# Designing an antibody Fv against LAMTOR4

The target is late endosomal/lysosomal adaptor and MAPK and MTOR activator 4 (LAMTOR4) from Chironomini.

Target sequence: MNIFNAISSNLLGHLVVTSDGAVLASSGDLENDEKTSDILYKLINIASSLDPSVFQKNSLQRLTIAYDDFCYVVCFSNRKFYIAKKKILK

Starting Fv, numbered sequentially along each chain: VH: QVQLKESGPGLVAPSQSLSITCTVSGLSISKYRFNWVRQPPGKGLEWLGMIYASGYIDYNSTLKSRLSISKDNSKSQIFLKMNSLQTIDDARYYCVRGSEEGTRLGYWGQGTLVTVSA VL: QAVVTQESALTTSPGETVTLTCRSSTGAITMFHFPNWVQEKPDHLFTGLIGATDDRAPGVPARFSGSLIGDKAALTITGAQTEDEAIYFCALRYFGDWVFGGGTKLTVL

A model of the two together, with the target as the first chain:
Amino acid sequence: MNIFNAISSNLLGHLVVTSDGAVLASSGDLENDEKTSDILYKLINIASSLDPSVFQKNSLQRLTIAYDDFCYVVCFSNRKFYIAKKKILK
Amino acid sequence: QVQLKESGPGLVAPSQSLSITCTVSGLSISKYRFNWVRQPPGKGLEWLGMIYASGYIDYNSTLKSRLSISKDNSKSQIFLKMNSLQTIDDARYYCVRGSEEGTRLGYWGQGTLVTVSA
Amino acid sequence: QAVVTQESALTTSPGETVTLTCRSSTGAITMFHFPNWVQEKPDHLFTGLIGATDDRAPGVPARFSGSLIGDKAALTITGAQTEDEAIYFCALRYFGDWVFGGGTKLTVL
């Protein structure tokens, strides 16, 4: 949701993705990266099975997939996925 | 006016390959996503795969080894190839454009009937 | 393989409210199955009515609405009309695959 509101030096790339997985907007490391969006889309679909009542009404705040020096942050709002790739600062 | 028209061989011999072309008029296909869906006679619908604007492809996981989807933006055509056809592959095959909002299997062609002759 | 189940047939009358349902063999349907409703009319005329649970297509009458009810996805026609007689398919997305239900034949008498 607000993960793209400000220009950030730790933002490596972003995606805005439709409910069916297609890229509407992208930048940086994620420029037109429909493969990454498809993978993250599938992960959200699986994650919703952990507690279906949590996912029935747009209640997902964020999903973070963290590596040593960067992470993916995924939010869902207005039938769209908002994806950021960010540097992890110590 | 946007139109989707599927064109295929009609009859295919068992164990042969199927090739179907979806010709699109009224818009540039380079910006849109396209699905292939089939309906066996008297049965429900089965999704075969989707090609994205970039050319990335997501296939039906159970049929992936037999399928190939591609497109030619300059000809406004999307292609489906399926190998090793058997009578279970008898169906009407549809080209389906995703909605602009990306929420719906939105716009369907009339489909083309394919029969695998025994 | 997930199975999507729908009523095989429903009958309603003009002016009545009817609800078609869609059930998943894997458990409760969520917004992340992106329920779609597709209408089939004679001579293989398919129209995408609703996607992502409740996003109605432009030009589809407001009497059509989508929702999640309990563990199911639902298509509700509020004030059914004779032209609504059709087959209605539900589609759910699992791990990137679309899976269709068998379709509900709606008769409006």

All structures and outcomes here are computed predictions, and none is an experimental measurement.

## CDR-H2 and its neighbours

Problem: With H: marking the heavy chain, L: the light chain and no prefix the target, how do H:R33Q, H:S54D and H:D58Y affect the starting design, our reference?

Solution: They are predicted to be strongly deleterious. In the reference, H:Arg33 of CDR-H1 forms a salt bridge with Asp20. In CDR-H2, H:Ser54 hydrogen-bonds to Glu34, and H:Asp58 pairs with Lys42 while sitting near the like-charged Asp38. The variant has no reliable pose, but removing those charge pairs and placing an acid beside Glu34 could each hurt.

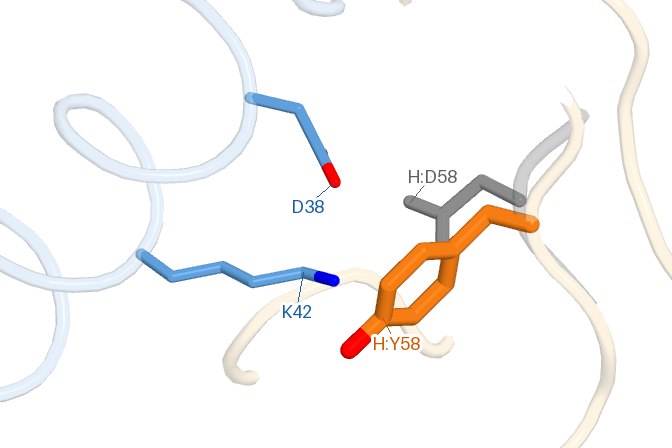
H:D58Y near Asp38 and Lys42, laid onto the reference pose, with the old side chain gray, the new one orange and target residues blue. In every panel, a dashed line is a polar contact in that particular model; the text follows the consensus of the predictions, so the two can differ.

Problem: What happens with H:S54H, L:M31S and L:D55Y?

Solution: The variant comes out far behind in the prediction and cannot be placed with confidence. L:Met31 in CDR-L1 rests on Phe76, which serine may be too short to reach. Tyrosine cannot reproduce the salt bridge from L:Asp55 in CDR-L2 to Arg79, and histidine may crowd the serine's spot beside Glu34.

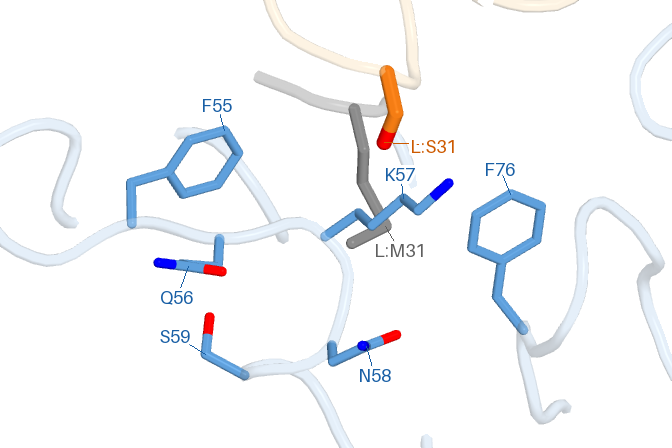
L:M31S with Phe55, Asn58 and Phe76.

Problem: How does the pair H:Y56N and H:T103I fare?

Solution: It is far inferior by the score, with no dependable pose. H:Tyr56 lies against the helix at Lys35 and Asp38 and hydrogen-bonds to the latter, while H:Thr103 in CDR-H3 touches Arg79. Small, polar asparagine plausibly covers the helix poorly, though the isoleucine may share the blame.

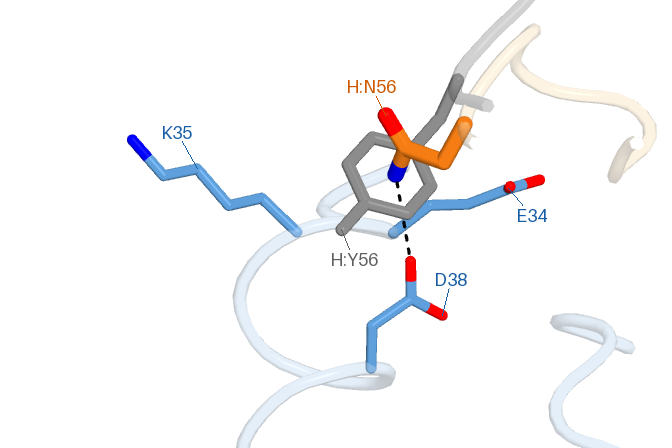
H:Y56N with Glu34, Lys35 and Asp38.

Problem: What do H:R33Y and H:Y52H do together?

Solution: The variant is expected to be a much weaker binder. In the reference, H:Arg33 contacts Asp20 and Ala22, and H:Tyr52 covers Gly21, Ala22 and Glu34. The new pose is uncertain, but a lost positive charge and a smaller ring may suit this acidic patch poorly.

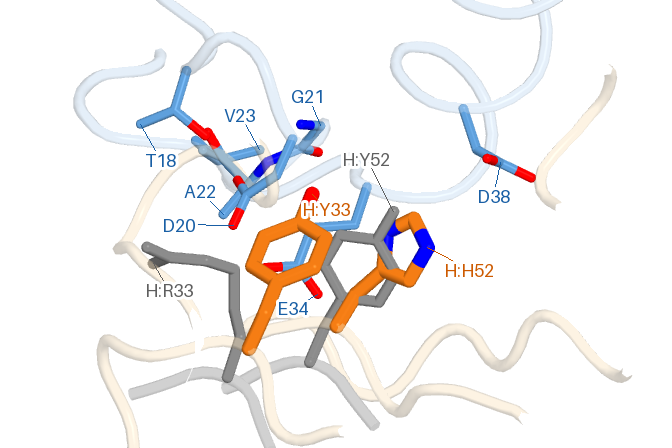
H:R33Y and H:Y52H laid onto the reference pose, near Asp20, Ala22 and Glu34.

Problem: What follows from H:S54E and H:D58R?

Solution: The prediction puts this variant far behind, without a credible pose. Arginine at H:58 could complement Asp38, but it would also face Lys42, the old aspartate's partner. Glutamate at H:54 would meet Glu34, so repulsion is possible at both sites.

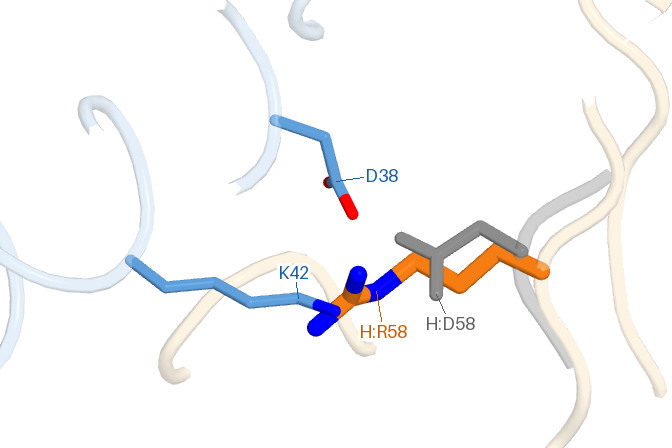
H:D58R laid onto the reference pose, beside Asp38 and Lys42.

## The light chain's aromatic contacts

Problem: How does the reference respond to H:R33F, H:A53H and L:F34N?

Solution: The set is predicted to be highly deleterious, and its placement is unreliable. L:Phe34 in CDR-L1 nestles among Ser19, Tyr41, Phe76 and Phe81, largely aromatic surroundings that may disfavor a polar amide. H:Arg33 also gives up its charge, while H:Ala53 only grazes Glu34 to begin with. The effects cannot be separated.

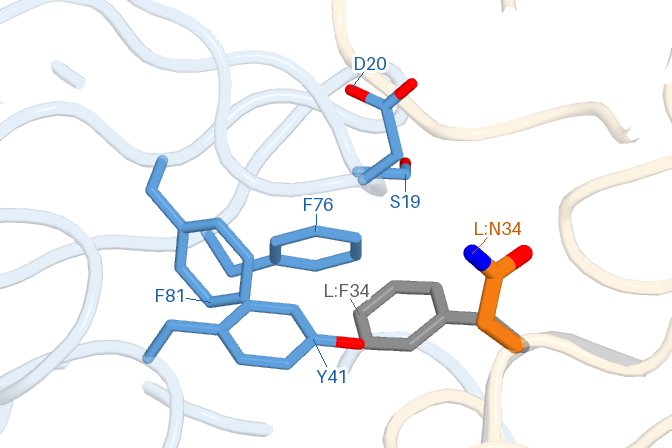
L:F34N laid onto the reference pose, among Ser19, Tyr41, Phe76 and Phe81.

Problem: What is the effect of H:E101Y with L:F95Y?

Solution: By the score, the variant is far inferior. H:Glu101 in CDR-H3 hardly reaches Thr18. L:Phe95 in CDR-L3 leans on Ile46 and hydrogen-bonds to Asn45 through its backbone. An added hydroxyl might sit badly there, but without a trustworthy pose the cause stays open.

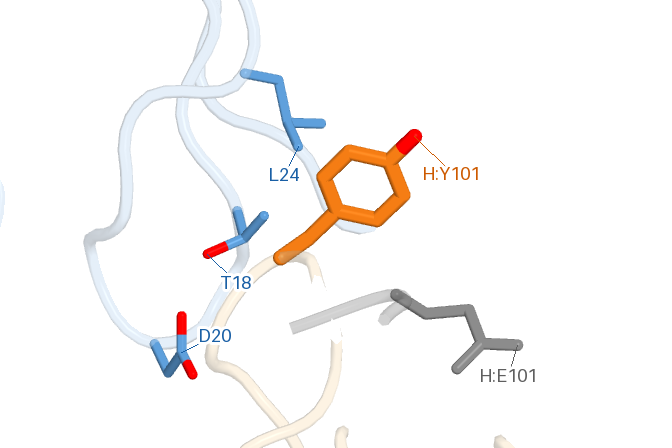
H:E101Y laid onto the reference pose, near Thr18, Asp20 and Leu24.

Problem: Where do H:A53R, L:F32I and L:F34A leave the design?

Solution: They are predicted to be beneficial, and this variant becomes the reference. H:Arg53 turns a glancing contact with Glu34 into a salt bridge and a backbone hydrogen bond. L:Phe32 spanned Ile44, Ser48, Phe55, Leu60, Phe76 and Phe81; the isoleucine keeps Phe55 and Phe81 and settles against Tyr41 and Asn45. L:Ala34 leaves the aromatic cluster and touches Ser19 and Asp20.

Smaller nonpolar side chains may let the Fv seat differently, and contacts do shift elsewhere. H:Arg33 now hydrogen-bonds to the Asp20 backbone and L:Met31 reaches Ser19 and Arg79, while H:Gly102 lets go of Asp20 and H:Thr103 of Arg79. No single substitution can claim the gain.

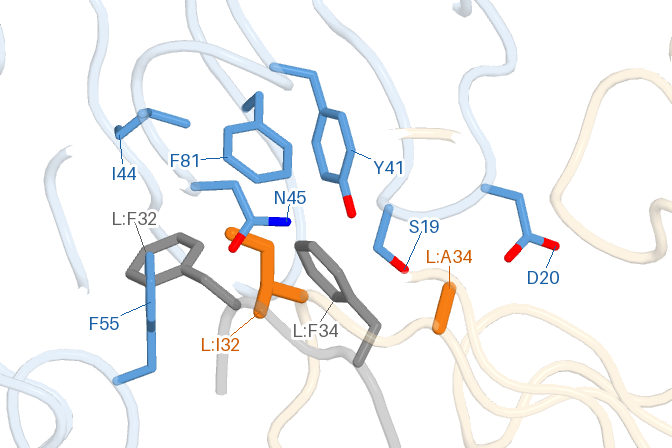
L:F32I and L:F34A with Ser19, Asp20, Tyr41, Asn45 and Phe81.

## Around Asp20 and Leu24

Problem: How do H:R33K, H:Y52F and L:G96D compare with this reference?

Solution: They come out far behind in the prediction, with no convincing pose. Lysine keeps the charge of H:Arg33 but may miss its hydrogen bond to the Asp20 backbone. Phenylalanine strips the hydroxyl from H:Tyr52, which lies against Glu34. L:Gly96 in CDR-L3 just brushes Tyr41 and Lys42, and that loop may need glycine's flexibility.

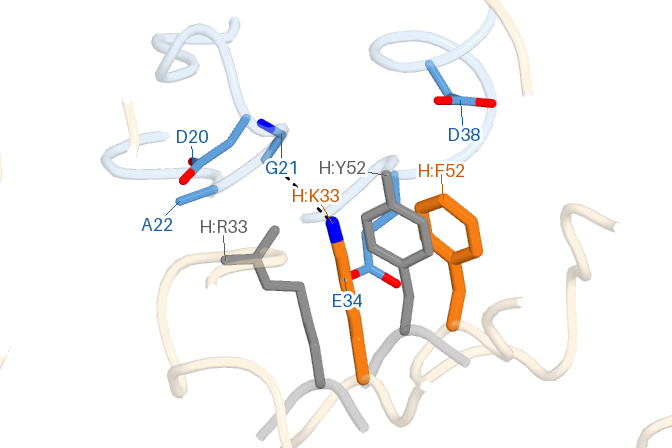
H:R33K and H:Y52F with Asp20, Ala22 and Glu34.

Problem: What happens when H:E101Y is paired with H:R104A?

Solution: The variant is expected to be a stronger binder, so both substitutions carry forward. H:101 now lies against Leu24 with either side chain, and a ring plausibly suits leucine better than a carboxylate does. H:Arg104 hydrogen-bonded to the Asp20 backbone, whereas alanine uses its own backbone to bond to Asp20. H:Arg53 also gains a hydrogen bond to Asn32.

H:E101Y appeared earlier in a losing variant, so that loss probably reflects L:F95Y or the older background.

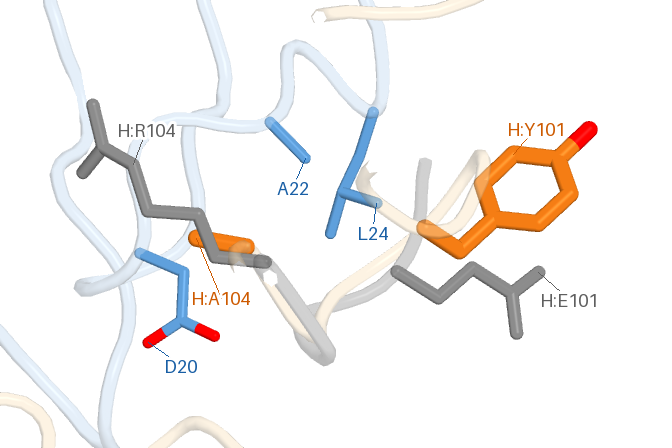
H:E101Y and H:R104A with Asp20, Ala22 and Leu24.

Problem: What changes with H:Y56I and H:Y101V?

Solution: The pair is predicted to be neutral, and the reference stays. H:Ile56 loses the hydrogen bond to Asp38 but covers Glu34, Lys35 and Asp38, and H:Val101 still touches Leu24. Nonpolar packing may therefore matter more than aromaticity at both sites, consistent with the poor showing of the H:Asn56 variant.

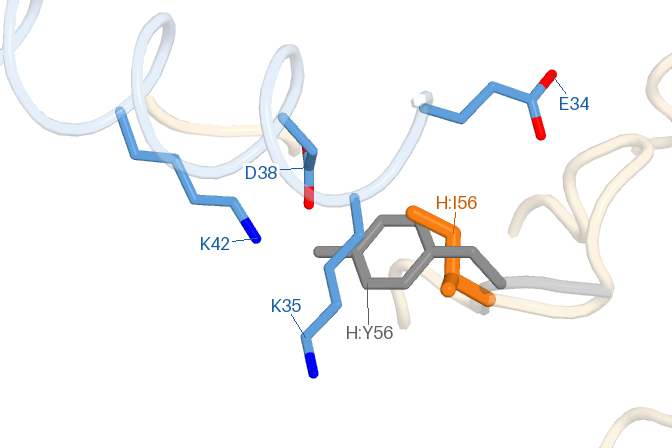
H:Y56I with Glu34, Lys35, Asp38 and Lys42.

## The helix face and flanking loops

Problem: How does H:S54N fare alongside L:W98A?

Solution: The variant is much inferior by the score, and its pose is unresolved. H:Ser54 holds Glu34 through both backbone and hydroxyl, a geometry asparagine may not match. Alanine also removes the large ring that L:Trp98 in CDR-L3 sets against Asp20.

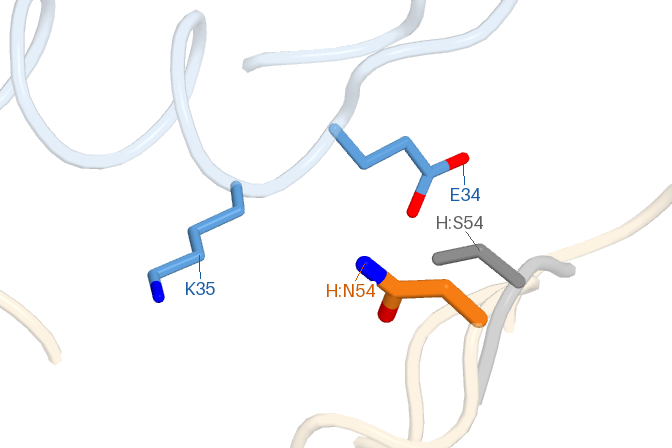
H:S54N beside Glu34 and Lys35.

Problem: And H:S54N with H:Y56T and L:F95H?

Solution: This set is predicted to be strongly deleterious too, again without a firm pose. Besides altering the Glu34 contact, it puts smaller, more polar side chains where H:Tyr56 covers Lys35 and Asp38 and where L:Phe95 meets Asn45 and Ile46. H:S54N is a shared suspect, but is never tested alone.

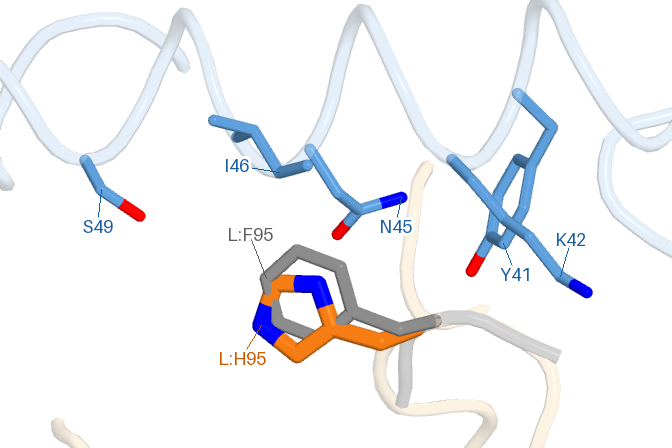
L:F95H with Tyr41, Asn45 and Ile46.

Problem: What do H:T103P and L:M31Q bring?

Solution: The variant comes out ahead in the prediction and becomes the reference. L:Gln31 retains methionine's packing on Phe76 and Arg79 and makes a backbone hydrogen bond to Ser19. Unlike serine, it preserves the side chain's length. H:103 only skims Asp20 before and after, though proline may stiffen the loop, and neighbouring H:Ala104 now rests on Asp20. These small changes do not fully explain the gain.

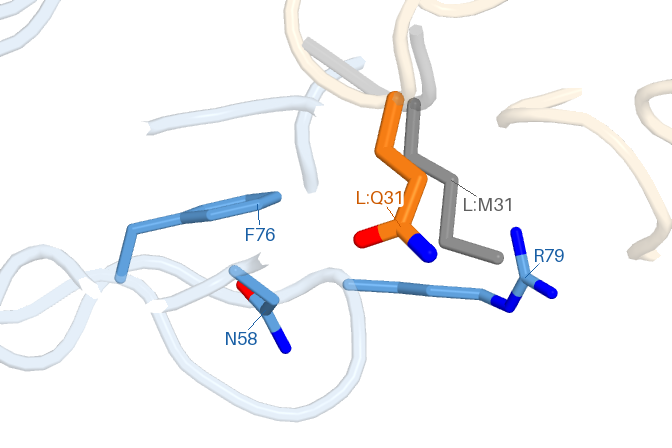
L:M31Q with Asn58, Phe76 and Arg79.

Problem: What is the result of H:S54Y with L:G96Y?

Solution: The variant is expected to be a far weaker binder. H:Tyr54 keeps the backbone bond to Glu34, loses serine's side-chain bond, and spreads over Glu34, Lys35 and Asp38, hydrogen-bonding to the last. L:Tyr96 scarcely reaches Lys42. H:Arg33 shifts from Ala22 toward Gly21 and Glu34, H:Arg53 loses Asn32, and H:Tyr56 loses Lys35. The added bulk may displace its neighbours, at a cost the new contacts do not repay.

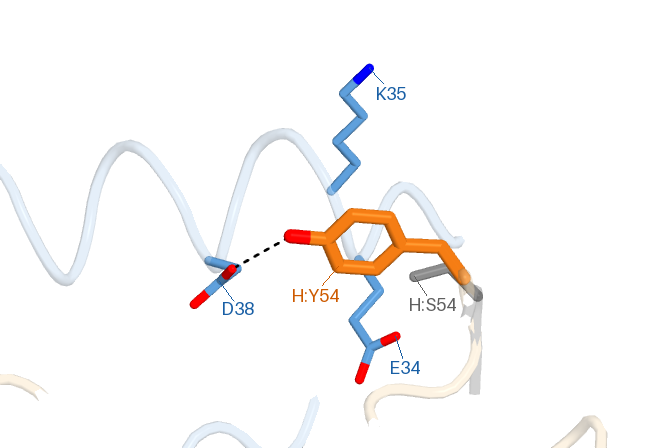
H:S54Y with Glu34, Lys35 and Asp38, the old binder laid onto the new pose.

## The whole interface

The best design carries H:A53R, H:E101Y, H:T103P, H:R104A, L:M31Q, L:F32I and L:F34A. It is far superior to the start by the score, with a moderately confident predicted interface.

Final Fv: VH: QVQLKESGPGLVAPSQSLSITCTVSGLSISKYRFNWVRQPPGKGLEWLGMIYRSGYIDYNSTLKSRLSISKDNSKSQIFLKMNSLQTIDDARYYCVRGSEYGPALGYWGQGTLVTVSA VL: QAVVTQESALTTSPGETVTLTCRSSTGAITQIHAPNWVQEKPDHLFTGLIGATDDRAPGVPARFSGSLIGDKAALTITGAQTEDEAIYFCALRYFGDWVFGGGTKLTVL

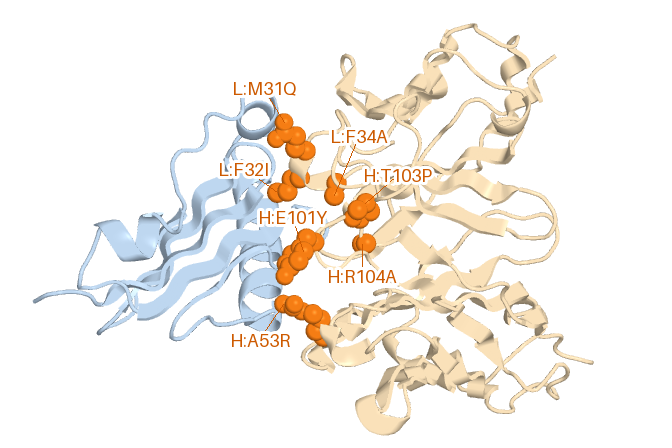
The final complex, with the target pale blue, the binder pale orange and side chains that differ from the start as orange spheres.

Substitutions always come in groups here, so each preference is an inference. Along the charged part of the helix, the predictions favor arginine at H:53 and serine at H:54 for Glu34, with tyrosine at H:52 alongside. They also favor tyrosine or isoleucine at H:56 and aspartate at H:58 opposite Lys42.

Around Asp20, they favor arginine at H:33, tryptophan at L:98 and small alanines at H:104 and L:34, with proline accepted at H:103. Leu24 takes tyrosine or valine at H:101. The hydrophobic surface of Tyr41, Ile44, Ile46 and Phe81 suits isoleucine at L:32 and phenylalanine at L:95, while a long side chain at L:31 spans Phe76 and Arg79.

The predictions argue against replacing H:Arg33, H:Ser54, L:Phe95 or L:Gly96, since every variant that does so falls far behind. They also discourage small polar residues at H:56 and substitutions that give up the charge pairs with Lys42 and Arg79.